Our target is a transposase IS200-like domain-containing protein from a Verrucomicrobiota bacterium, and what we have may be a single domain of it. Here is its sequence: MYQRFNRRRPAEGVFVCRGQSTIVFVTACSRKRKPVLDNPIFHAALIDSWREASSWLVGFYLIMPDHVHLFCAPSDESHEIETWVTFWKRCLRRRLKTAEQLFQAHSFHHRLRQNESYSEKWNYVRMNPVRAGLVTDPDEWPYQGALNELDW

The binder is a nanobody of 126 residues, which starts out as: QVQLQESGGGLVQAGGSLRLSCAASGNTFGVDVMGWYRQAPGKERELVASIIIGGHTYYADSVKGRFTISRDNAKNTVYLQMNSLKPEDTAVYYCAALKSTTVFGGPVYSLSDLYWGQGTQVTVSS

Modelled complex:
């Protein structure tokens, strides 16, 4: 969320999509790996784009200079994940007022299996700014967050 | 309803220094990010430096080592100290402020919460 109060969540805004795809981990890389994504306007536009693209809900996300990581799960009105990714990339270009493709054409995505831990995957991913030498503490990296609780 | 007032621009010779200030007023609750953008004639507005309420800073590569951003959270004021100025730093400098909306999982941003000042001209002569 998470910005639509009480939309499809319990008191804490968490839901689980049973019998469907589970949590999916997506990586979108900037075109030519240009290190241009870690700024406040891109961050705000990205969140706005994900709010508009409501057929999937974004959980934890991380913006690195040249790529974005996010965890997402389908909503009740979900579409195929590749259609959803194409849509929010288009929303983002509109919000940034650019016709240029910001991302490489293909995104990587991986559906977490039931034996994979979402929290462990996030803990690994959130350390990326530390591994890249951008900060010494992952909580110091400002270009990250959680929009919805995908599990509890 | 955040208003931003810039000051400190002007004409300076190459190698000189200027200090820009920007005070935020109005409904400033939740202003999380403050920063400076610049726009030279015929170019797109670009991020120069930003600072988050917790102190984390960002600088464009073109100004790193020459410019320093700081803020006074009690006064809702951001400063940009610009040293070793070059003619290519000539631009209109705009103060920007971004409010956060708090949800579970921390602050969330929207472009609808982005505010701009009117801009101040910085001209660096050779």
């Amino acid at each position: 969320m998470y910005q639509r109060f009480n939309r499809r969540r319990p008191a804490e805004g968490v839901f689980v999509c049973r019998g469907q795809s589970t949590i999916v981990f997506v990586t979108a890389c900037s075109r030519k790996r240009k290190p241009v994504l870690d700024n406040p306007i891109f961050h705000a536009a990205l969140i706005d784009s994900w709010r508009e693209a409501s057929s999937w809900l974004v959980g934890f996300y991380l913006i690195m200079p040249d790529h974005v990581h996010l965890f997402c799960a389908p909503s009740d009105e979900s579409h195929e994940i590749e259609t959803w990714v194409t849509f929010w990339k288009r929303c983002l270009r509109r919000r940034l007022k650019t016709a240029e493709q910001l991302f490489q054409a293909h995104s990587f995505h991986h559906r977490l299996r039931q034996n994979e831990s979402y929290s462990e995957k996030w803990n690994y991913v959130r350390m990326n700014p530390v591994r890249a030498g951008l900060v010494t503490d992952p909580d110091e990296w400002p270009y990250q967050g959680a929009l919805n609780e995908l599990d509890w | 309803q955040v208003q931003l007032q810039e000051s400190g621009g002007g004409l300076v010779q190459a190698g000189g220094s200027l200090r820009l200030s920007c005070a935020a007023s109005g409904n400033t609750f939740g202003v999380d990010v403050m920063g400076w953008y610049r726009q030279a004639p015929g170019k797109e507005r670009e991020l120069v430096a930003s600072i988050i309420i917790g102190g984390h800073t960002y600088y464009a590569d073109s100004v790193k080592g020459r410019f320093t951003i700081s803020r006074d959270n009690a006064k809702n004021t951001v400063y940009l100290q610009m040293n070793s100025l070059k003619p290519e730093d000539t631009a209109v400098y705009y103060c920007a402020a971004l409010k956060s909306t708090t949800v579970f999982g921390g602050p969330v941003y929207s472009l609808s919460d982005l505010y701009w000042g009117q801009g101040t001209q910085v001209t660096v002569s050779s």

The site on the target is a helix running through Pro40, Ala44 and Asp48, the loop leading into it, and a stretch from Asp139 to Glu149. We number sequentially along each chain, without an antibody scheme. Every structure and effect we discuss comes from computation, and none from experiment. Each candidate mutates the best nanobody so far, which we call the working design.

We begin in the nanobody's CDR3 with glycine 105 to phenylalanine. The glycine only grazes the target's Gly145 and Ala146. The binder with this mutation is predicted to bind far less avidly than the working design. It cannot be placed reliably on the target, perhaps because a large ring has no room here.

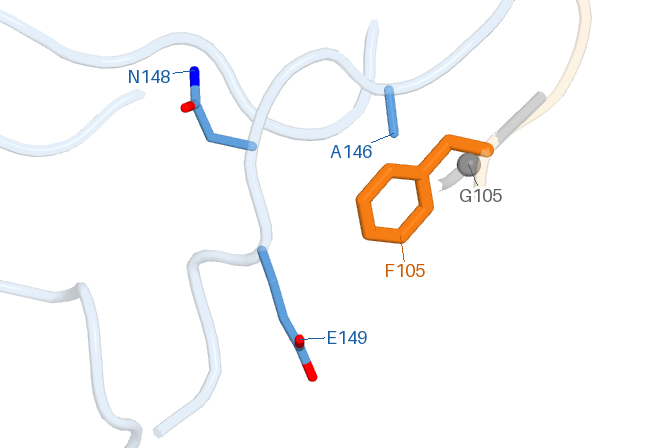
Glycine 105 to phenylalanine, with the old residue in gray, the new one in orange, and the target's Ala146, Asn148 and Glu149 in blue. These views use one predicted model apiece and draw its polar contacts as dashes; some don't hold up in repeat predictions, and the text doesn't count them.

Next door is phenylalanine 104 to isoleucine. The ring rests against the target's Leu147 and Asn148. The computed effect on binding is unfavorable, and again no dependable arrangement emerges. Isoleucine branches close to the backbone, which may suit this loop poorly.

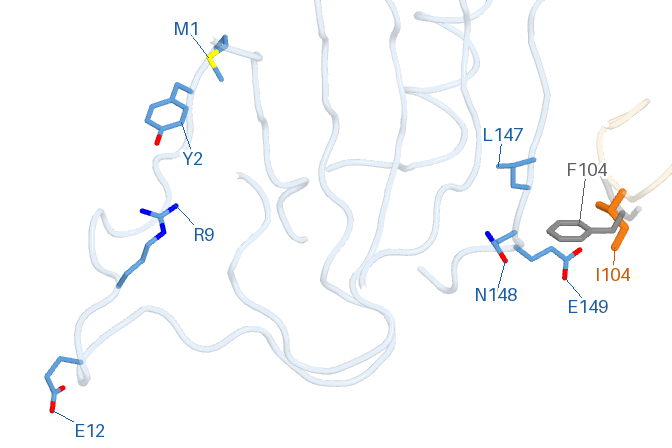
Phenylalanine 104 to isoleucine, shown with target residues including Leu147, Asn148 and Glu149.

Now take glycine 105 to glutamate, at that light contact with the target's Gly145 and Ala146. Basically, this pushes predicted binding sharply downward, and leaves the docking uncertain. An aromatic and an acidic side chain fare alike, so the likely trouble is bulk, or the loss of glycine's backbone freedom.

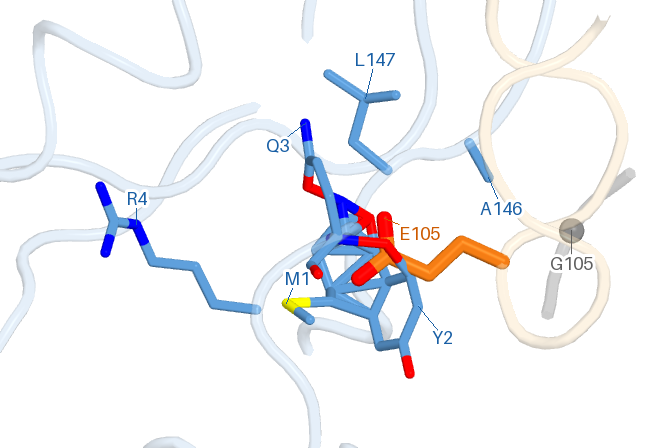
Glycine 105 to glutamate, laid onto the earlier design's pose, with target residues including Ala146 and Leu147.

Over in CDR1, we have valine 33 to alanine. The valine lies against the target's Pro40. It seems from the modelling that this variant binds much more strongly, and it becomes the working design. Alanine still meets Pro40. The nanobody's Ile52 now reaches that proline too, and its His56 reaches the target's Asp38, while its Phe104 lets go of Asn148. A smaller side chain plausibly lets CDR2 settle closer.

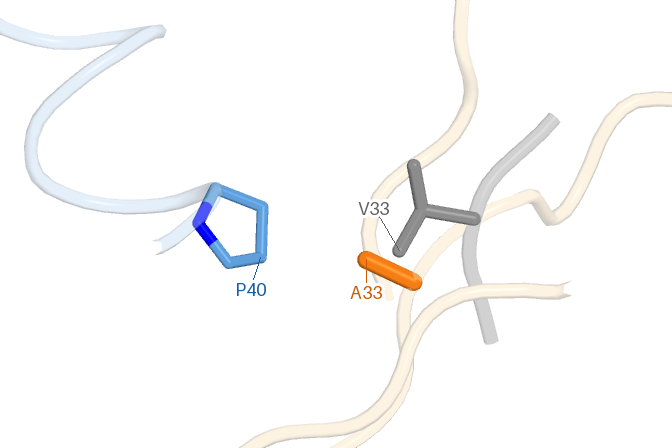
Valine 33 to alanine, beside the target's Pro40.

The next candidate is phenylalanine 104 to leucine. In our current design, the ring has no persistent partner on the target. The mutation produces no net change in predicted binding, so we keep phenylalanine. Leucine finds no lasting partner either, and the nanobody's Val108 loses touch with the target's Ile47. The ring looks dispensable here, though isoleucine was tried in a different background, so we cannot compare the two cleanly.

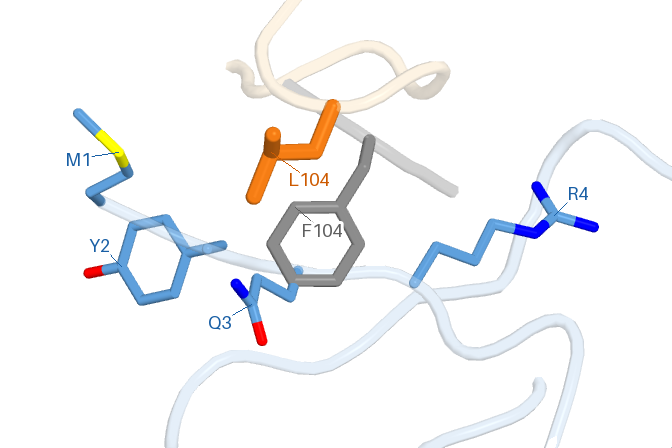
Phenylalanine 104 to leucine, with the target's Met1, Tyr2, Gln3 and Arg4.

Further along CDR3 comes leucine 111 to glycine. The leucine nestles against the target's Ala44, Ala45 and Arg95, and its backbone hydrogen-bonds to Asp48. This binder is expected to bind far less avidly than the working design, and it has no convincing placement. Glycine removes a nonpolar anchor, and its flexibility may also unsettle the backbone that makes the hydrogen bond.

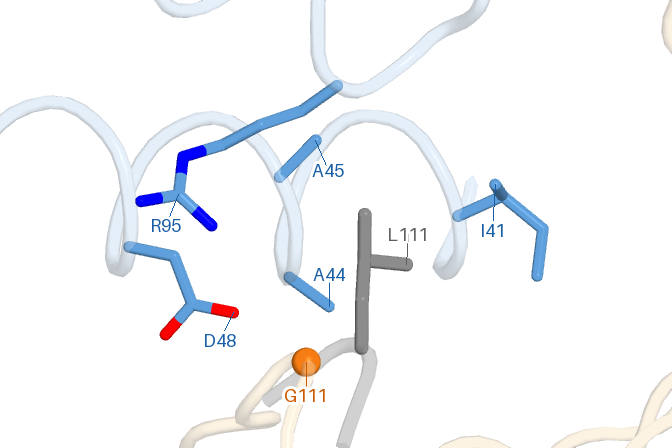
Leucine 111 to glycine, with the target's Ile41, Ala44, Ala45, Asp48 and Arg95.

At the start of CDR3, consider leucine 98 to asparagine. This leucine sits against the target's Pro40. The predicted effect is strongly unfavorable. Asparagine merely brushes Pro40 and Ala44, and the nanobody's Ser50 and Ile52 both lose Pro40. Its His56 and Phe104 pick up the target's Trp141 and Phe60, respectively, without making up the difference. A polar amide is probably a poor cover for proline's nonpolar ring.

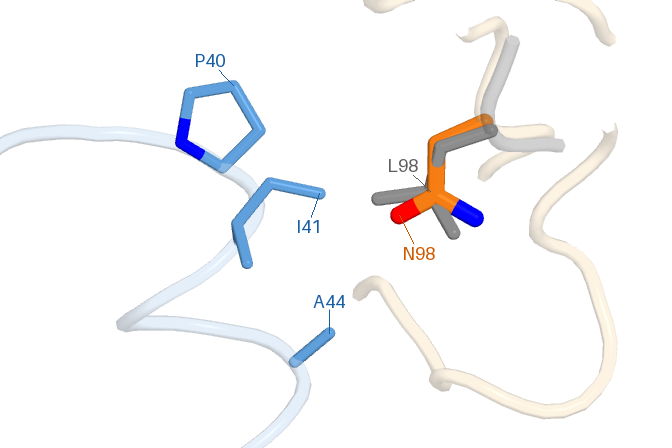
Leucine 98 to asparagine, with the target's Pro40, Ile41 and Ala44.

Then there is glycine 105 to serine. By now the glycine skims the target's Gln144 and Gly145. In the calculation, the mutation pushes binding downward, even though serine makes contact with Ala146. The loss is milder than with phenylalanine or glutamate, but even a small side chain costs something, which suggests a tight space or a backbone shape that prefers glycine.

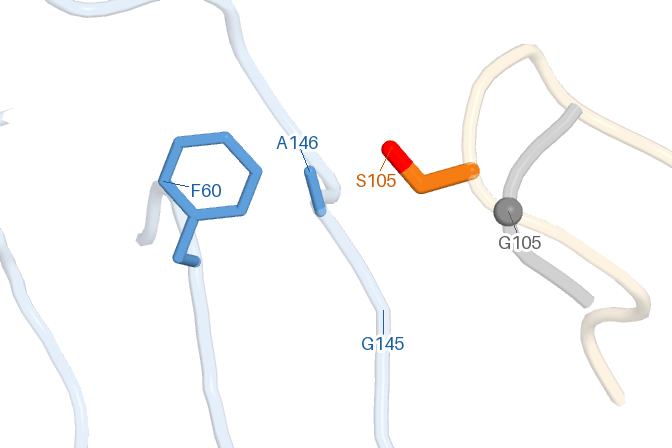
Glycine 105 to serine, with the target's Phe60, Gly145 and Ala146.

In CDR2, we try serine 50 to asparagine. The serine touches the target's Pro40. This variant seems, computationally, to bind less strongly than the working design. Asparagine keeps that contact, but the nanobody's Leu47 loses the target's Ile41, and its His56 loses Asp38. The larger side chain may nudge its neighbors off the surface.

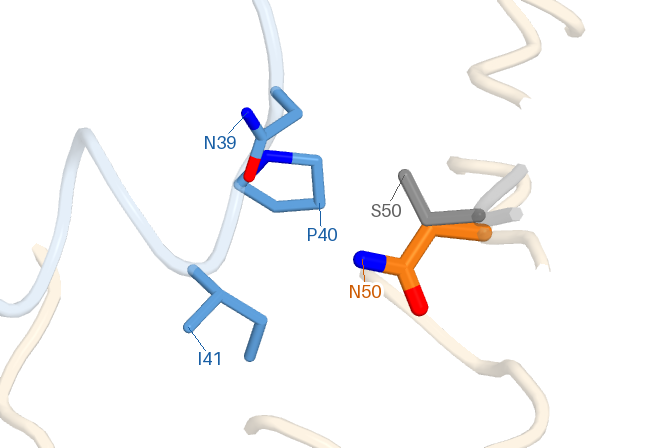
Serine 50 to asparagine, with the target's Asn39, Pro40 and Ile41.

Back in CDR3, we come to glycine 106 to arginine. This glycine has no regular contact with the target. Introduced into the working design, the mutation produces a large predicted gain in binding, and we carry it forward alongside Ala33. Arginine hydrogen-bonds to the backbone of the target's Asp139, Trp141 and Gln144, and lies along Gln144, while the nanobody's Phe104 regains Asn148. Arginine is long and ends in a fan of hydrogen-bond donors, well suited to backbone carbonyls, which likely explains the gain.

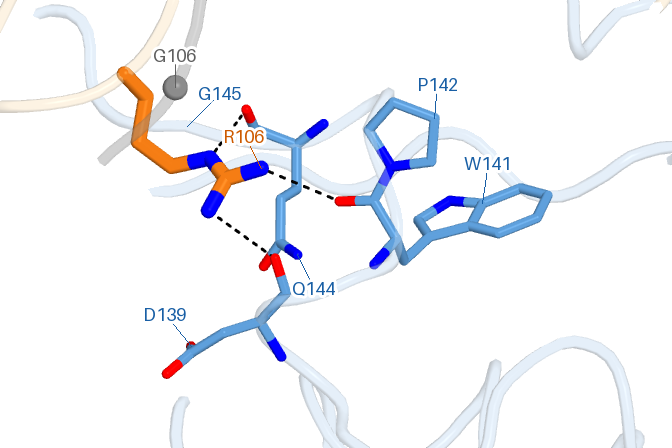
Glycine 106 to arginine, with the target's Asp139, Trp141, Pro142, Gln144 and Gly145.

Now for histidine 56 to tyrosine, in CDR2, where the histidine leans on the target's Pro142. The binder with tyrosine is predicted to bind about as avidly as the working design, so histidine stays. Tyrosine hydrogen-bonds to Asp38 and touches Trp141, Pro142 and Tyr143. The richer contacts do not explain the flat result, though a hydrogen bond may gain little when it replaces one to water.

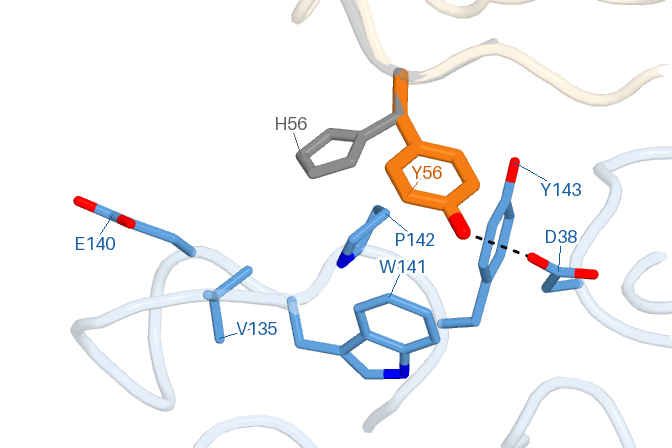
Histidine 56 to tyrosine, with target residues including Asp38, Trp141, Pro142 and Tyr143.

Nearby is isoleucine 52 to valine. The isoleucine bridges the target's Pro40 and Pro142. The computed effect is essentially null, and we keep isoleucine. Valine holds both prolines and adds Tyr143. The nanobody's His56 gains the target's Trp141, while its Arg106 gains Gly145 but loses the hydrogen bond to Gln144. Either branched nonpolar side chain appears to serve.

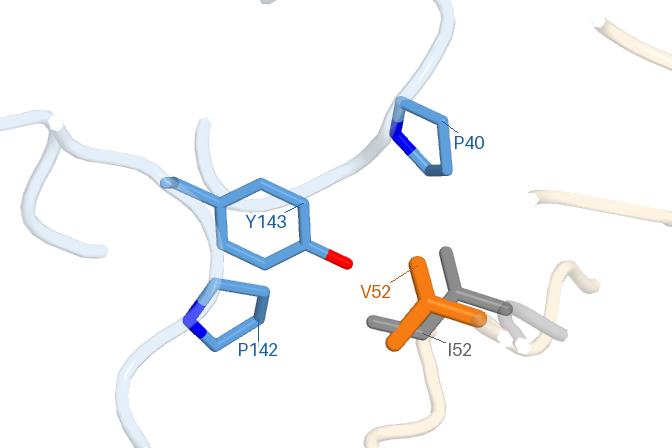
Isoleucine 52 to valine, with the target's Pro40, Pro142 and Tyr143.

Another candidate is serine 50 to proline, at the contact with the target's Pro40. Basically, the model has this pushing binding steeply downward, with no trustworthy fit to the target. Proline restricts the backbone and lacks an amide hydrogen, so it may distort the nanobody strand that carries this position.

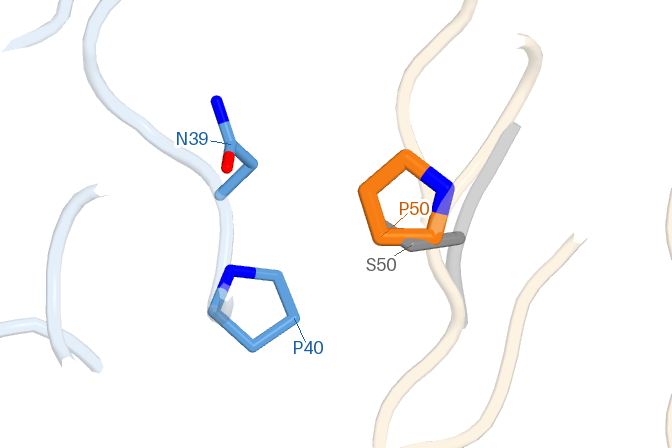
Serine 50 to proline, laid onto the earlier design's pose, with the target's Asn39 and Pro40.

We turn to tyrosine 109 to glycine, in CDR3. The tyrosine spreads over the target's Pro40, His43 and Ala44. It seems that this variant is the weaker binder in the prediction. Glycine makes only glancing contact with Ala44 and Asp48, presumably leaving bare the helix surface that the ring covered.

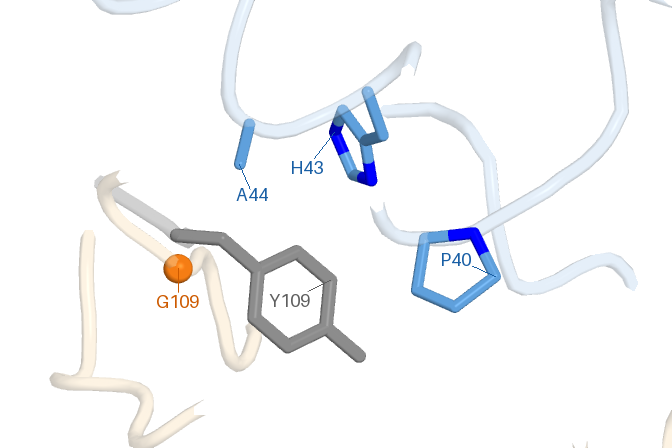
Tyrosine 109 to glycine, with the target's Pro40, His43 and Ala44.

What about serine 50 to alanine? The serine, as before, is against the target's Pro40. The mutation produces no real change in modelled binding, and serine remains. Alanine keeps the contact, so the hydroxyl appears unnecessary. Taken with asparagine and proline, this suggests the position needs a small residue with an ordinary backbone.

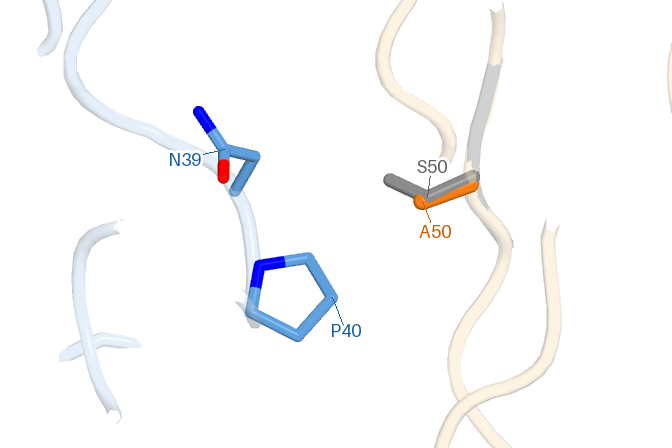
Serine 50 to alanine, with the target's Asn39 and Pro40.

Now tyrosine 109 to leucine, again replacing the ring that covers the target's Pro40, His43 and Ala44. This binder is expected to bind less avidly than the working design. Leucine keeps His43 and Ala44, adds Ile47, and makes a backbone hydrogen bond to Arg51. But it misses Pro40, and the nanobody's Phe104 comes away from the target's Ala146, Leu147 and Asn148. Both replacements at 109 give up Pro40, so the ring's reach may be what matters.

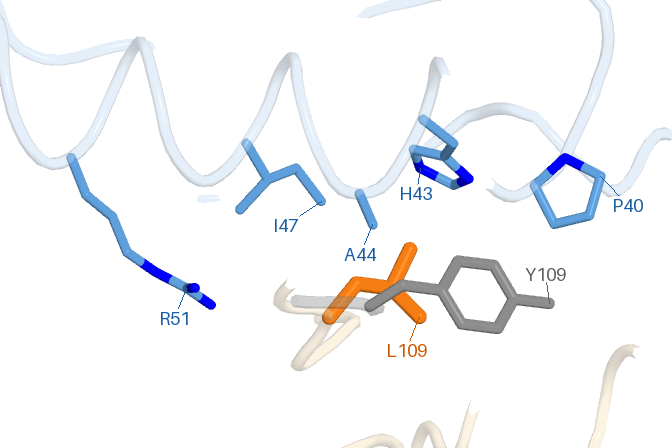
Tyrosine 109 to leucine, with the target's Pro40, His43, Ala44, Ile47 and Arg51.

The best design overall therefore carries valine 33 to alanine and glycine 106 to arginine. Its interface is modelled with confidence, and it is predicted to bind far better than the starting nanobody. Here is its sequence: QVQLQESGGGLVQAGGSLRLSCAASGNTFGVDAMGWYRQAPGKERELVASIIIGGHTYYADSVKGRFTISRDNAKNTVYLQMNSLKPEDTAVYYCAALKSTTVFGRPVYSLSDLYWGQGTQVTVSS

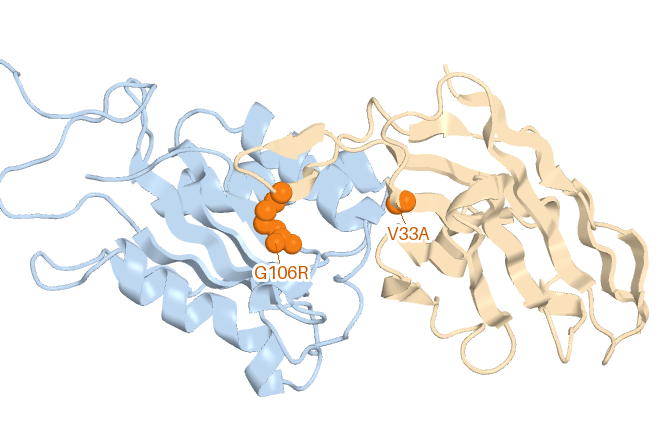
The whole final complex, with the target in pale blue, the binder in pale orange, and the side chains that differ from the start as orange spheres.

So what does this target want? The predictions favor a snug, mostly nonpolar collar around its Pro40. On the nanobody, that means alanine at 33, serine or alanine at 50, isoleucine or valine at 52, leucine at 98 and tyrosine at 109. Along the target's helix, they favor the nanobody's Leu111 against Ala44, Ala45 and Arg95, with its backbone hydrogen-bonded to Asp48. The nanobody's Ser110 also bonds to that aspartate, though it was never varied. For the target's backbone around Asp139, Trp141 and Gln144, they favor arginine at nanobody position 106, next to a glycine at 105.

Elsewhere on the nanobody there is some latitude, with histidine or tyrosine at 56, and phenylalanine or leucine at 104 in the background tested. The predictions argue against all the side chains tried at 105, isoleucine at 104, asparagine at 50 or 98, proline at 50, and trimming the anchors at 109 and 111. They also caution us that added contacts alone need not improve a design.